# Fitting a helical minibinder to a DUF7848 protein

An arginine, with a long stem to pack against and a charged tip to pair with, projects from a helical stretch of our target, a DUF7848 domain-containing protein from Streptomyces. Other arginines and a set of nonpolar side chains share the site with it.

Target sequence, possibly one domain of the protein: MNDTYALRRFAVVFDTEPDAEPATYRMQCAVCDAFGPTVEAVQGDDKSTLGARIEAAREASDWVRQHRSTNREHFTYRLIETHPYRLAPGEWRR

Starting 64-residue minibinder: MIAKMTREELEELVEILMKELENTDSPSAKAALEAIITKLMFQIFLMRNLEEDDEKKKKKKKKH

Here is the predicted structure of the unmutated complex.
């Protein structure tokens, strides 16, 4: 028996199945560690998948303006993103 | 990214990538490209928000 019995070739792809969780976007102040809201990229009737992502990022970015209004000296931030991935067994593709 | 890019340069890059998105058929590849485009749009939004704040200050100052 070879050493690869438990090993399979996998493609690692963005999960686009109907039940995939949405991508999310969230800001955090790197000075005081305060978090903005987690915004999900949810497709609506009037939005493409790209539009949903862009709107979520826009909404997350708006928190920085709000935070700066009372924390003008806070200049460093983190963008926290989550993206769903899927391990697709059985194929190696170029 | 270490290199500094202007907002206009980021917008040009987004246009190029959106064109590539039109030529992308794989759903997973499209999602990956959309994530990249969105990251650039995020930077653009932050730049625009700072610009808008400056415009509000100018408008408020002129009003008084």
């Amino acid at each position: 028996m070879n050493d690869t019995y438990a090993l399979r070739r996998f493609a690692v792809v963005f999960d686009t199945e109907p039940d995939a969780e949405p991508a999310t976007y969230r800001m955090q102040c790197a000075v005081c560690d305060a978090f903005g809201p987690t915004v999900e990229a949810v497709q609506g009737d009037d939005k493409s998948t790209l539009g949903a992502r862009i709107e979520a990022a826009r909404e997350a970015s708006d928190w920085v303006r709000q935070h700066r209004s009372t924390n003008r000296e806070h200049f460093t931030y983190r963008l926290i993103e989550t993206h769903p991935y899927r391990l697709a067994p059985g194929e190696w593709r170029r | 990214m270490i290199a500094k890019m202007t907002r206009e340069e980021l917008e040009e890059l987004v246009e190029i990538l959106m064109k590539e998105l039109e030529n992308t058929d794989s759903p997973s590849a499209k999602a990956a490209l959309e994530a990249i485009i969105t990251k650039l749009m995020f930077q653009i939004f932050l730049m625009r928000n700072l610009e808008e704040d400056d415009e509000k200050k100018k408008k408020k100052k002129k009003k008084h």

Every structure, gain and loss described here is computed, not measured. Each round mutates the parent sequence, the best design up to that point. Mutated residues always belong to the binder.

## The nonpolar middle and its flanks

Round 1 introduces Thr38→Val and Phe42→Met in the binder's second helix. Thr38 rests on target Tyr25 and Arg53, and Phe42 on target Met27, Ser61 and Leu79. Predicted binding is improved, and the pair enters the parent sequence. Val38 keeps the same neighbours and Met42 adds target Ala57, although binder Pro27 and Ser28 lose their contacts. Shedding a hydroxyl and trading a rigid ring for a flexible chain may suit this largely nonpolar patch.

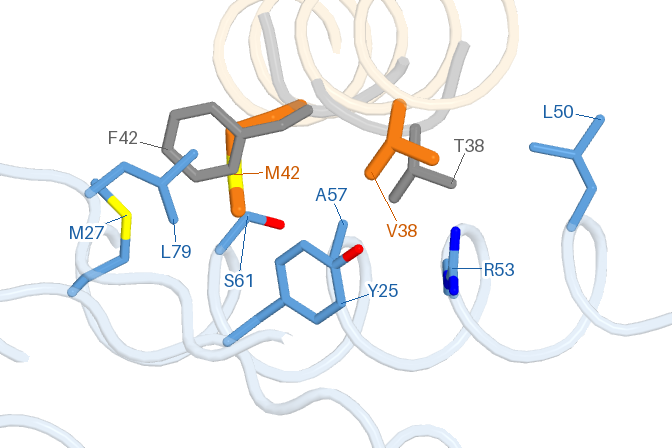
Phe42→Met and Thr38→Val near target Tyr25, Met27, Arg53 and Leu79, with old side chains gray, new ones orange and target residues blue. In every panel, a dashed line is a polar contact in that particular model; the description keeps to bonds found in a majority of the models.

Round 2 pairs Phe45→Trp with Glu52→Asp. Phe45 covers target Ile54, Ala57 and Arg58, while Glu52 forms a salt bridge with target Arg65. Predicted affinity falls sharply. Trp45 retains the old partners, but Asp52 makes no lasting contact and binder Met42 leaves target Met27 and Ser61. The shorter acid probably cannot reach, and the larger ring may disturb nearby packing.

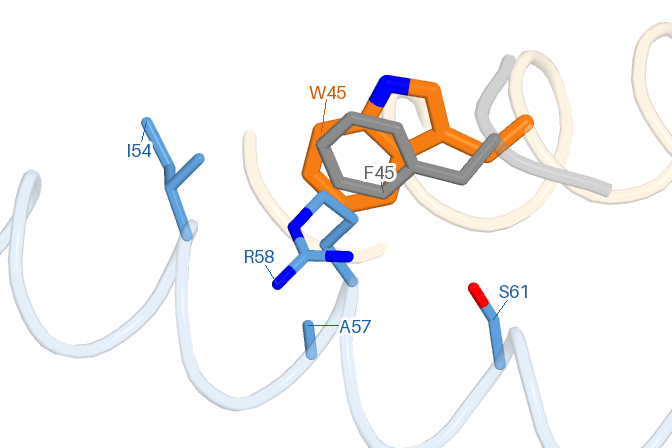
Phe45→Trp beside target Ile54, Ala57 and Arg58.

In round 3, Met42→Ile alters the residue lying on target Met27, Ala57, Ser61 and Leu79, and Asp53→Ala replaces another salt-bridge partner of target Arg65. The variant comes out behind in the prediction. Ile42 exchanges target Met27 and Ser61 for Tyr25, and Ala53 holds nothing steadily. Either the branched shape or the missing charge could be responsible.

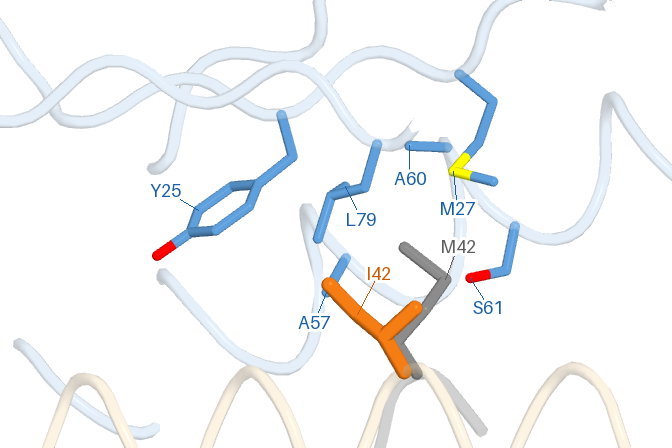
Met42→Ile among target Tyr25, Met27, Ala57 and Leu79.

Round 4 combines Met18→Ile, Leu21→Phe, Ile37→Gln and Lys39→Ser. Met18 and Ile37 lie against target Leu50, which Leu21 grazes, and Lys39 pairs with target Glu81. The set is predicted to be strongly deleterious. No reliable bound arrangement emerges, so new contacts cannot be read, though a polar glutamine plausibly fits poorly against leucine.

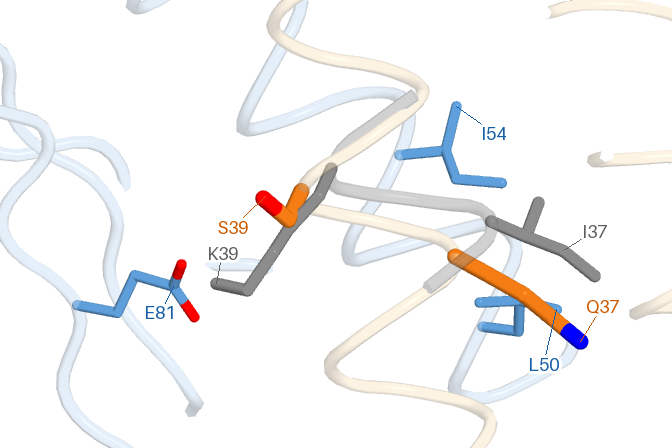
Ile37→Gln and Lys39→Ser with target Leu50, Ile54 and Glu81.

Round 5 tests Lys39→Trp, at the bridge to target Glu81, and Phe45→Leu, at the ring over target Ile54, Ala57 and Arg58. Predicted binding is greatly reduced. Trp39 only brushes target Leu79 and Glu81, Leu45 misses target Ile54, and binder Glu34 loses its bridge to target Arg53. Leucine may be too small to replace the ring, and contacts regained by binder Ser28 apparently do not compensate.

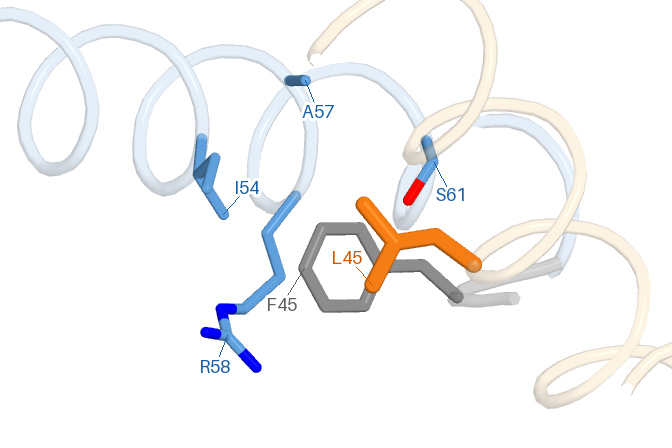
Phe45→Leu facing target Ile54, Ala57 and Arg58.

## Around target Arg53 and Arg65

Round 6 makes Arg48→Glu and Asn49→Ser. Arg48 sits near the like charge of target Arg58, and Asn49 both packs against and hydrogen-bonds to target Arg65. This design underperforms in silico. Both new side chains make only glancing contact, and binder Asp53 loses its bridge to target Arg65. Any relief of repulsion seems outweighed by the looser hold on that arginine.

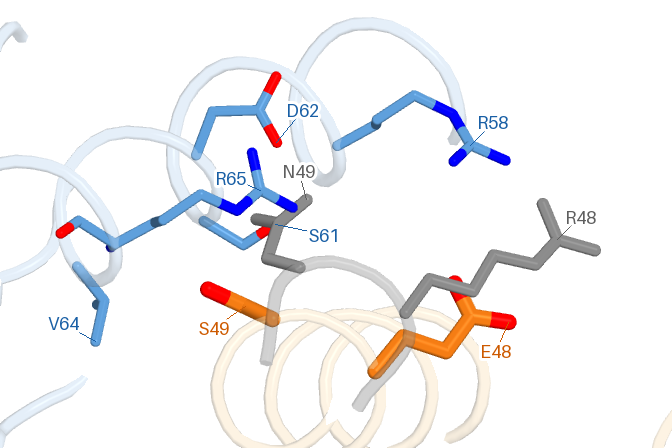
Asn49→Ser and Arg48→Glu near target Arg58, Ser61 and Arg65.

Round 7 brings Glu34→Lys, Ile37→Leu, Asn49→Arg and Glu52→Gln. Glu34 bridges to target Arg53 and, like Ile37, touches target Leu50; Asn49 and Glu52 engage target Arg65. Predicted affinity falls steeply, and the binder cannot be placed with confidence. Removing acids and adding positive charges opposite arginines is a likely cause.

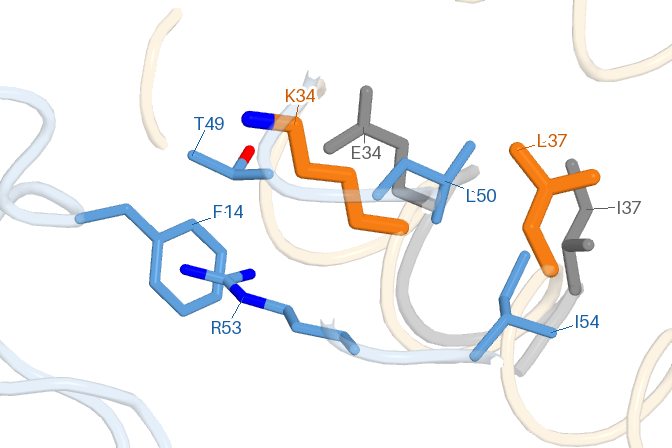
Glu34→Lys and Ile37→Leu beside target Leu50, Arg53 and Ile54.

Round 8 replaces two acids through Glu34→Val and Asp53→Tyr. Glu34 meets target Leu50 and Arg53, and Asp53 pairs with target Arg65. Predicted binding is reduced. Val34 scarcely reaches the old neighbours, while Tyr53 leans on target Arg72, packing that probably does not repay the lost salt bridges.

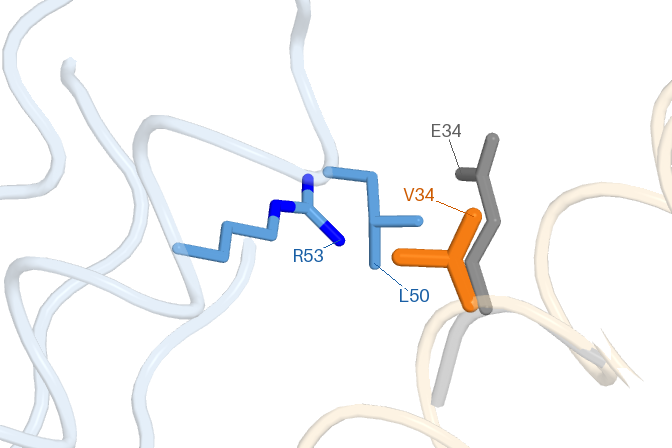
Glu34→Val next to target Leu50 and Arg53.

Glu34→Val returns in round 9 with Met41→Trp and Asn49→Glu. In the parent sequence, Glu34 contacts target Leu50 and Arg53, Met41 target Ile54, and Asn49 target Arg65. The variant comes out far behind in the prediction. With no trustworthy model of the complex, crowding by the tryptophan is only a guess.

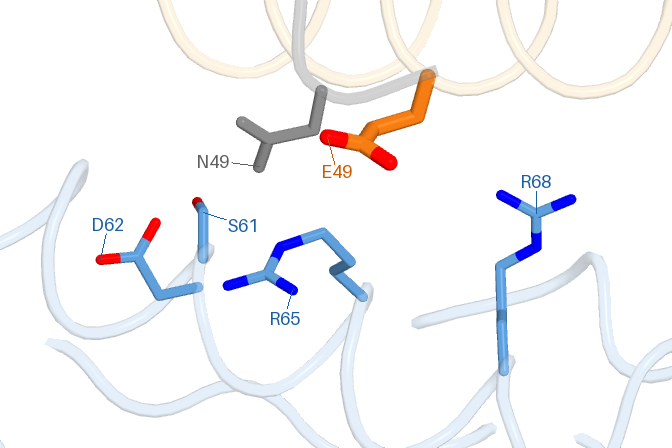
Asn49→Glu near target Ser61, Asp62 and Arg65.

## Along the target's helical face

Round 10 applies Phe45→Ser, Asn49→Ile, Leu50→Met and Lys57→Arg. Phe45 spans target Ile54, Ala57 and Arg58, Asn49 holds target Arg65, binder Leu50 skims target Arg68, and Lys57 lies near the like-charged target Arg72. Together the mutations are predicted to be deleterious. Ile49 and Met50 settle against target Arg65 and Arg68 respectively, binder Asp53 switches its bridge to target Arg68, and Arg57 still faces a like charge. Ser45 retains little contact, making the missing ring the likeliest cost.

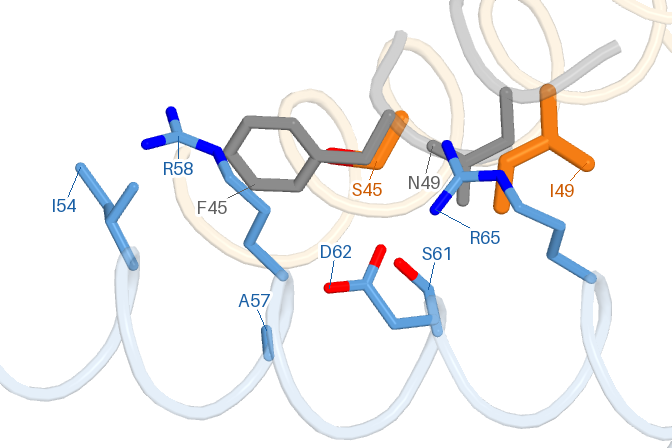
Asn49→Ile and Phe45→Ser along target Ile54, Ala57, Arg58 and Arg65.

Round 11 consists of Lys39→Thr, Asn49→Tyr, Glu52→Tyr and Asp53→Ile. Lys39 pairs with target Glu81, and the other three surround target Arg65. The design underperforms badly in silico, leaving its position on the target uncertain. Stripping both acids from around that arginine may be the reason.

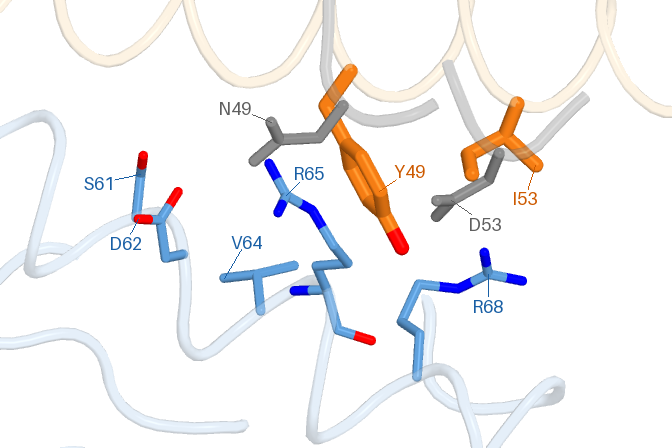
Asn49→Tyr and Asp53→Ile with target Ser61, Arg65 and Arg68.

In round 12 the mutations are Leu46→Val, where leucine touches target Ser61 and Val64, and Asp53→Pro, at the bridge to target Arg65. Predicted binding is much reduced. Val46 keeps only target Val64, Pro53 has no stable partner, and binder Glu52 also lets go of target Arg65. Proline lacks a backbone amide hydrogen and may distort the helix.

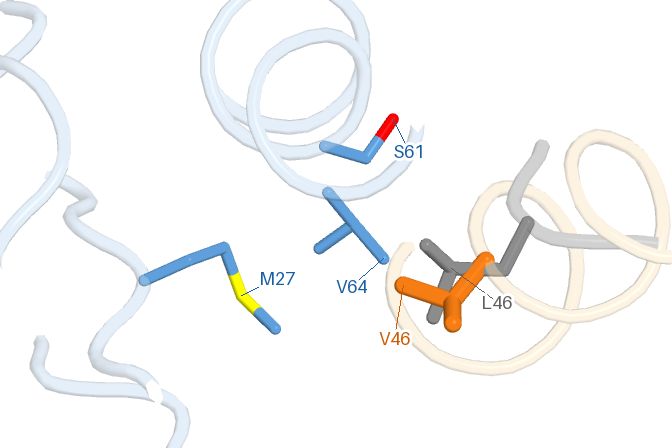
Leu46→Val near target Met27, Ser61 and Val64.

Round 13 tries Leu50→Tyr and Asp53→Ser. The leucine lightly touches target Arg68, and the aspartate pairs with target Arg65. Predicted affinity falls. Tyr50 lies more fully against target Arg68, but Ser53 finds no steady contact, again suggesting that binder position 53 benefits from an acid.

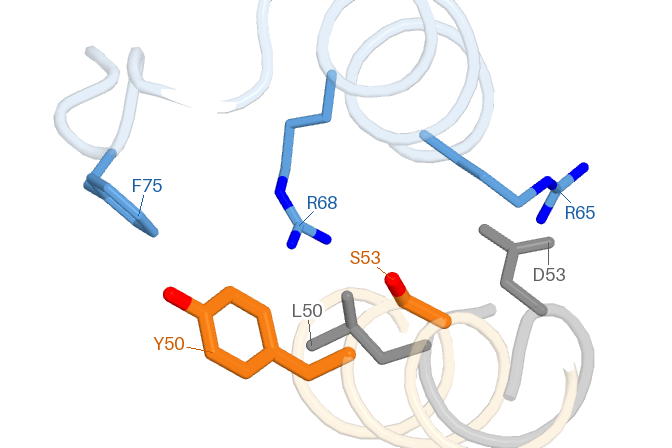
Leu50→Tyr and Asp53→Ser beside target Arg65, Arg68 and Phe75.

Round 14 introduces Val38→Met, Met42→Lys and Phe45→Glu. The original side chains cover a strip of the target that includes Tyr25, Met27, Ile54, Ala57 and Leu79. The combination is predicted to be severely deleterious and yields no dependable binding geometry. Burying charges against this nonpolar surface is probably costly.

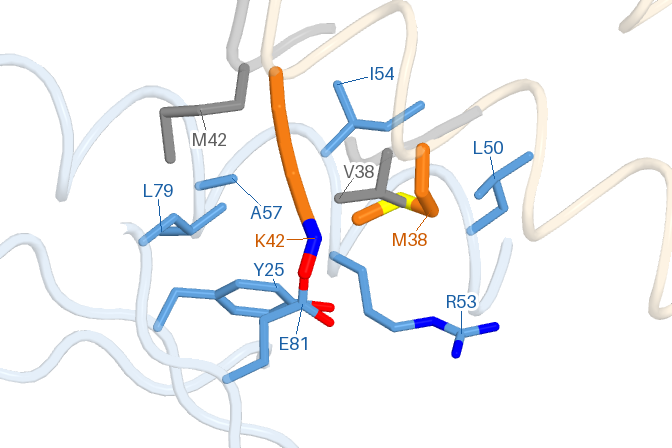
Met42→Lys and Val38→Met among target Tyr25, Arg53, Ala57 and Leu79.

## From target Phe14 to Arg72

Round 15 joins Ala31→Arg, Lys39→Asn and Asp53→Glu. Ala31 has no stable contact in the parent sequence, while Lys39 and Asp53 bridge to target Glu81 and Arg65 respectively. The variant outperforms in silico and becomes the parent sequence. Arg31 rests on target Phe14, Asn39 grazes target Leu79 and Glu81, and Glu53 bridges to target Arg68 and Arg72. The longer acid and the new packing may both help, and the bridge to target Glu81 appears dispensable.

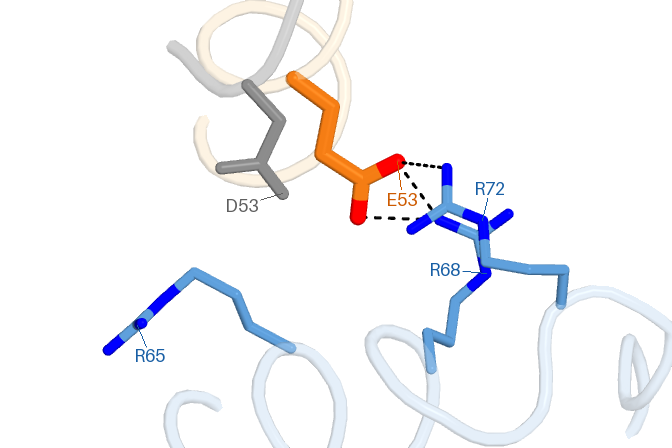
Asp53→Glu with target Arg65, Arg68 and Arg72.

Round 16 makes Val38→Ala, Phe45→Ile and Asn49→Glu. Val38 sits on target Tyr25 and Arg53, and Phe45 on target Ile54, Ala57 and Arg58; Asn49 touches target Arg65 and now hydrogen-bonds to the backbone of target Ser61. Predicted affinity falls by a wide margin. Ala38 trades target Tyr25 for Ile54, Ile45 keeps only target Arg58, and Glu49 approaches target Asp62. Thinner packing and repulsion between the acids probably combine.

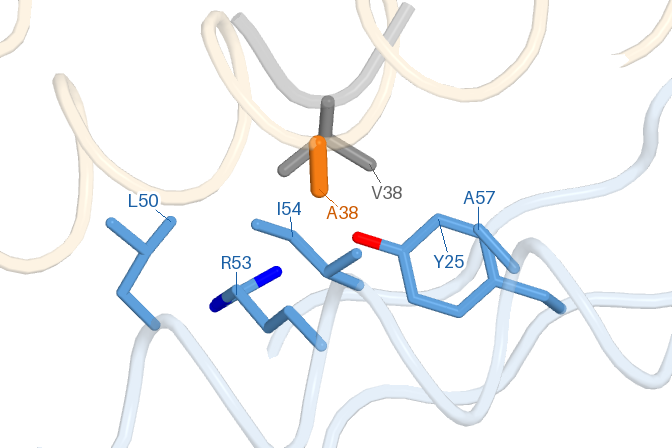
Val38→Ala near target Tyr25, Arg53 and Ile54.

Round 17 combines Met5→Phe, Ala35→Asp, Asn49→Ile and Leu50→Met. Met5, in a loop, has no steady partner; Ala35 and binder Leu50 skim target Arg53 and Arg68 respectively; Asn49 meets target Ser61 and Arg65. The design comes out ahead in the prediction, and all four mutations are kept. Asp35 takes over the bridge to target Arg53 from binder Glu34, Ile49 packs against target Ser61 and Arg65, and Met50 against target Arg68. Binder Arg31 gains a hydrogen bond to target His83, despite nearing the positive target Arg53, while Phe5 still makes no lasting contact. The new bridge and packing plausibly contribute, but no mutation is tested alone.

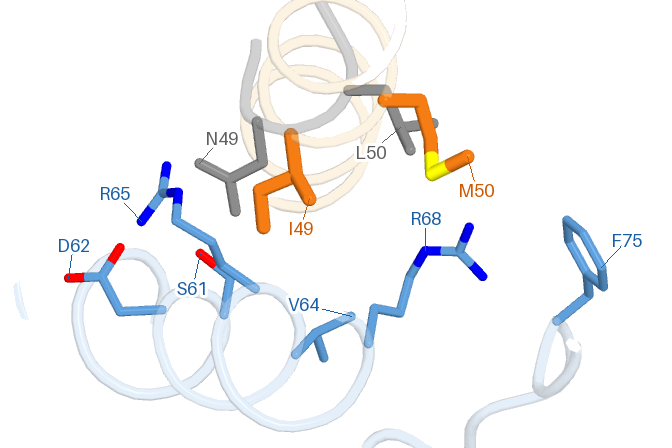
Asn49→Ile and Leu50→Met beside target Ser61, Arg65 and Arg68.

## The whole interface

The round 17 design is the best overall, with predicted binding far better than at the start. It carries the mutations of rounds 1, 15 and 17.

Final sequence: MIAKFTREELEELVEILMKELENTDSPSAKRALEDIIVNLMMQIFLMRIMEEEDEKKKKKKKKH

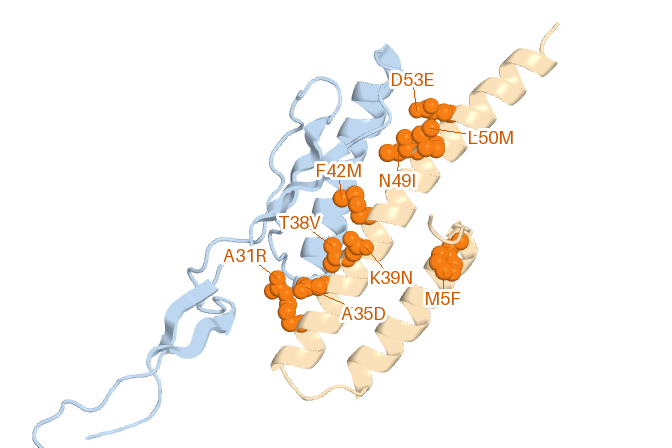
The final complex, with the target pale blue, the binder pale orange and side chains that differ from the start as orange spheres.

The predictions favor a helix with a nonpolar stripe: Val38 on target Tyr25, Met42 on target Met27, Ala57 and Leu79, and Phe45 across target Ile54, Ala57 and Arg58. Every variant that replaces Phe45 falls behind, though always with other mutations present. Binder Met18 and Ile37 extend the stripe to target Leu50, Met41 to target Ile54, and Leu46 to target Val64.

Around this stripe, the predictions favor meeting the target's arginines with both charge and packing. Binder Asp35, Glu52 and Glu53 pair with target Arg53, Arg65 and Arg68 respectively, while binder Ile49 and Met50 lie against the last two. The changes they suggest avoiding are charges or much smaller side chains in the stripe, proline within the helix, loss of the acids at binder positions 34, 52 and 53, and an acid at binder position 49, next to target Asp62.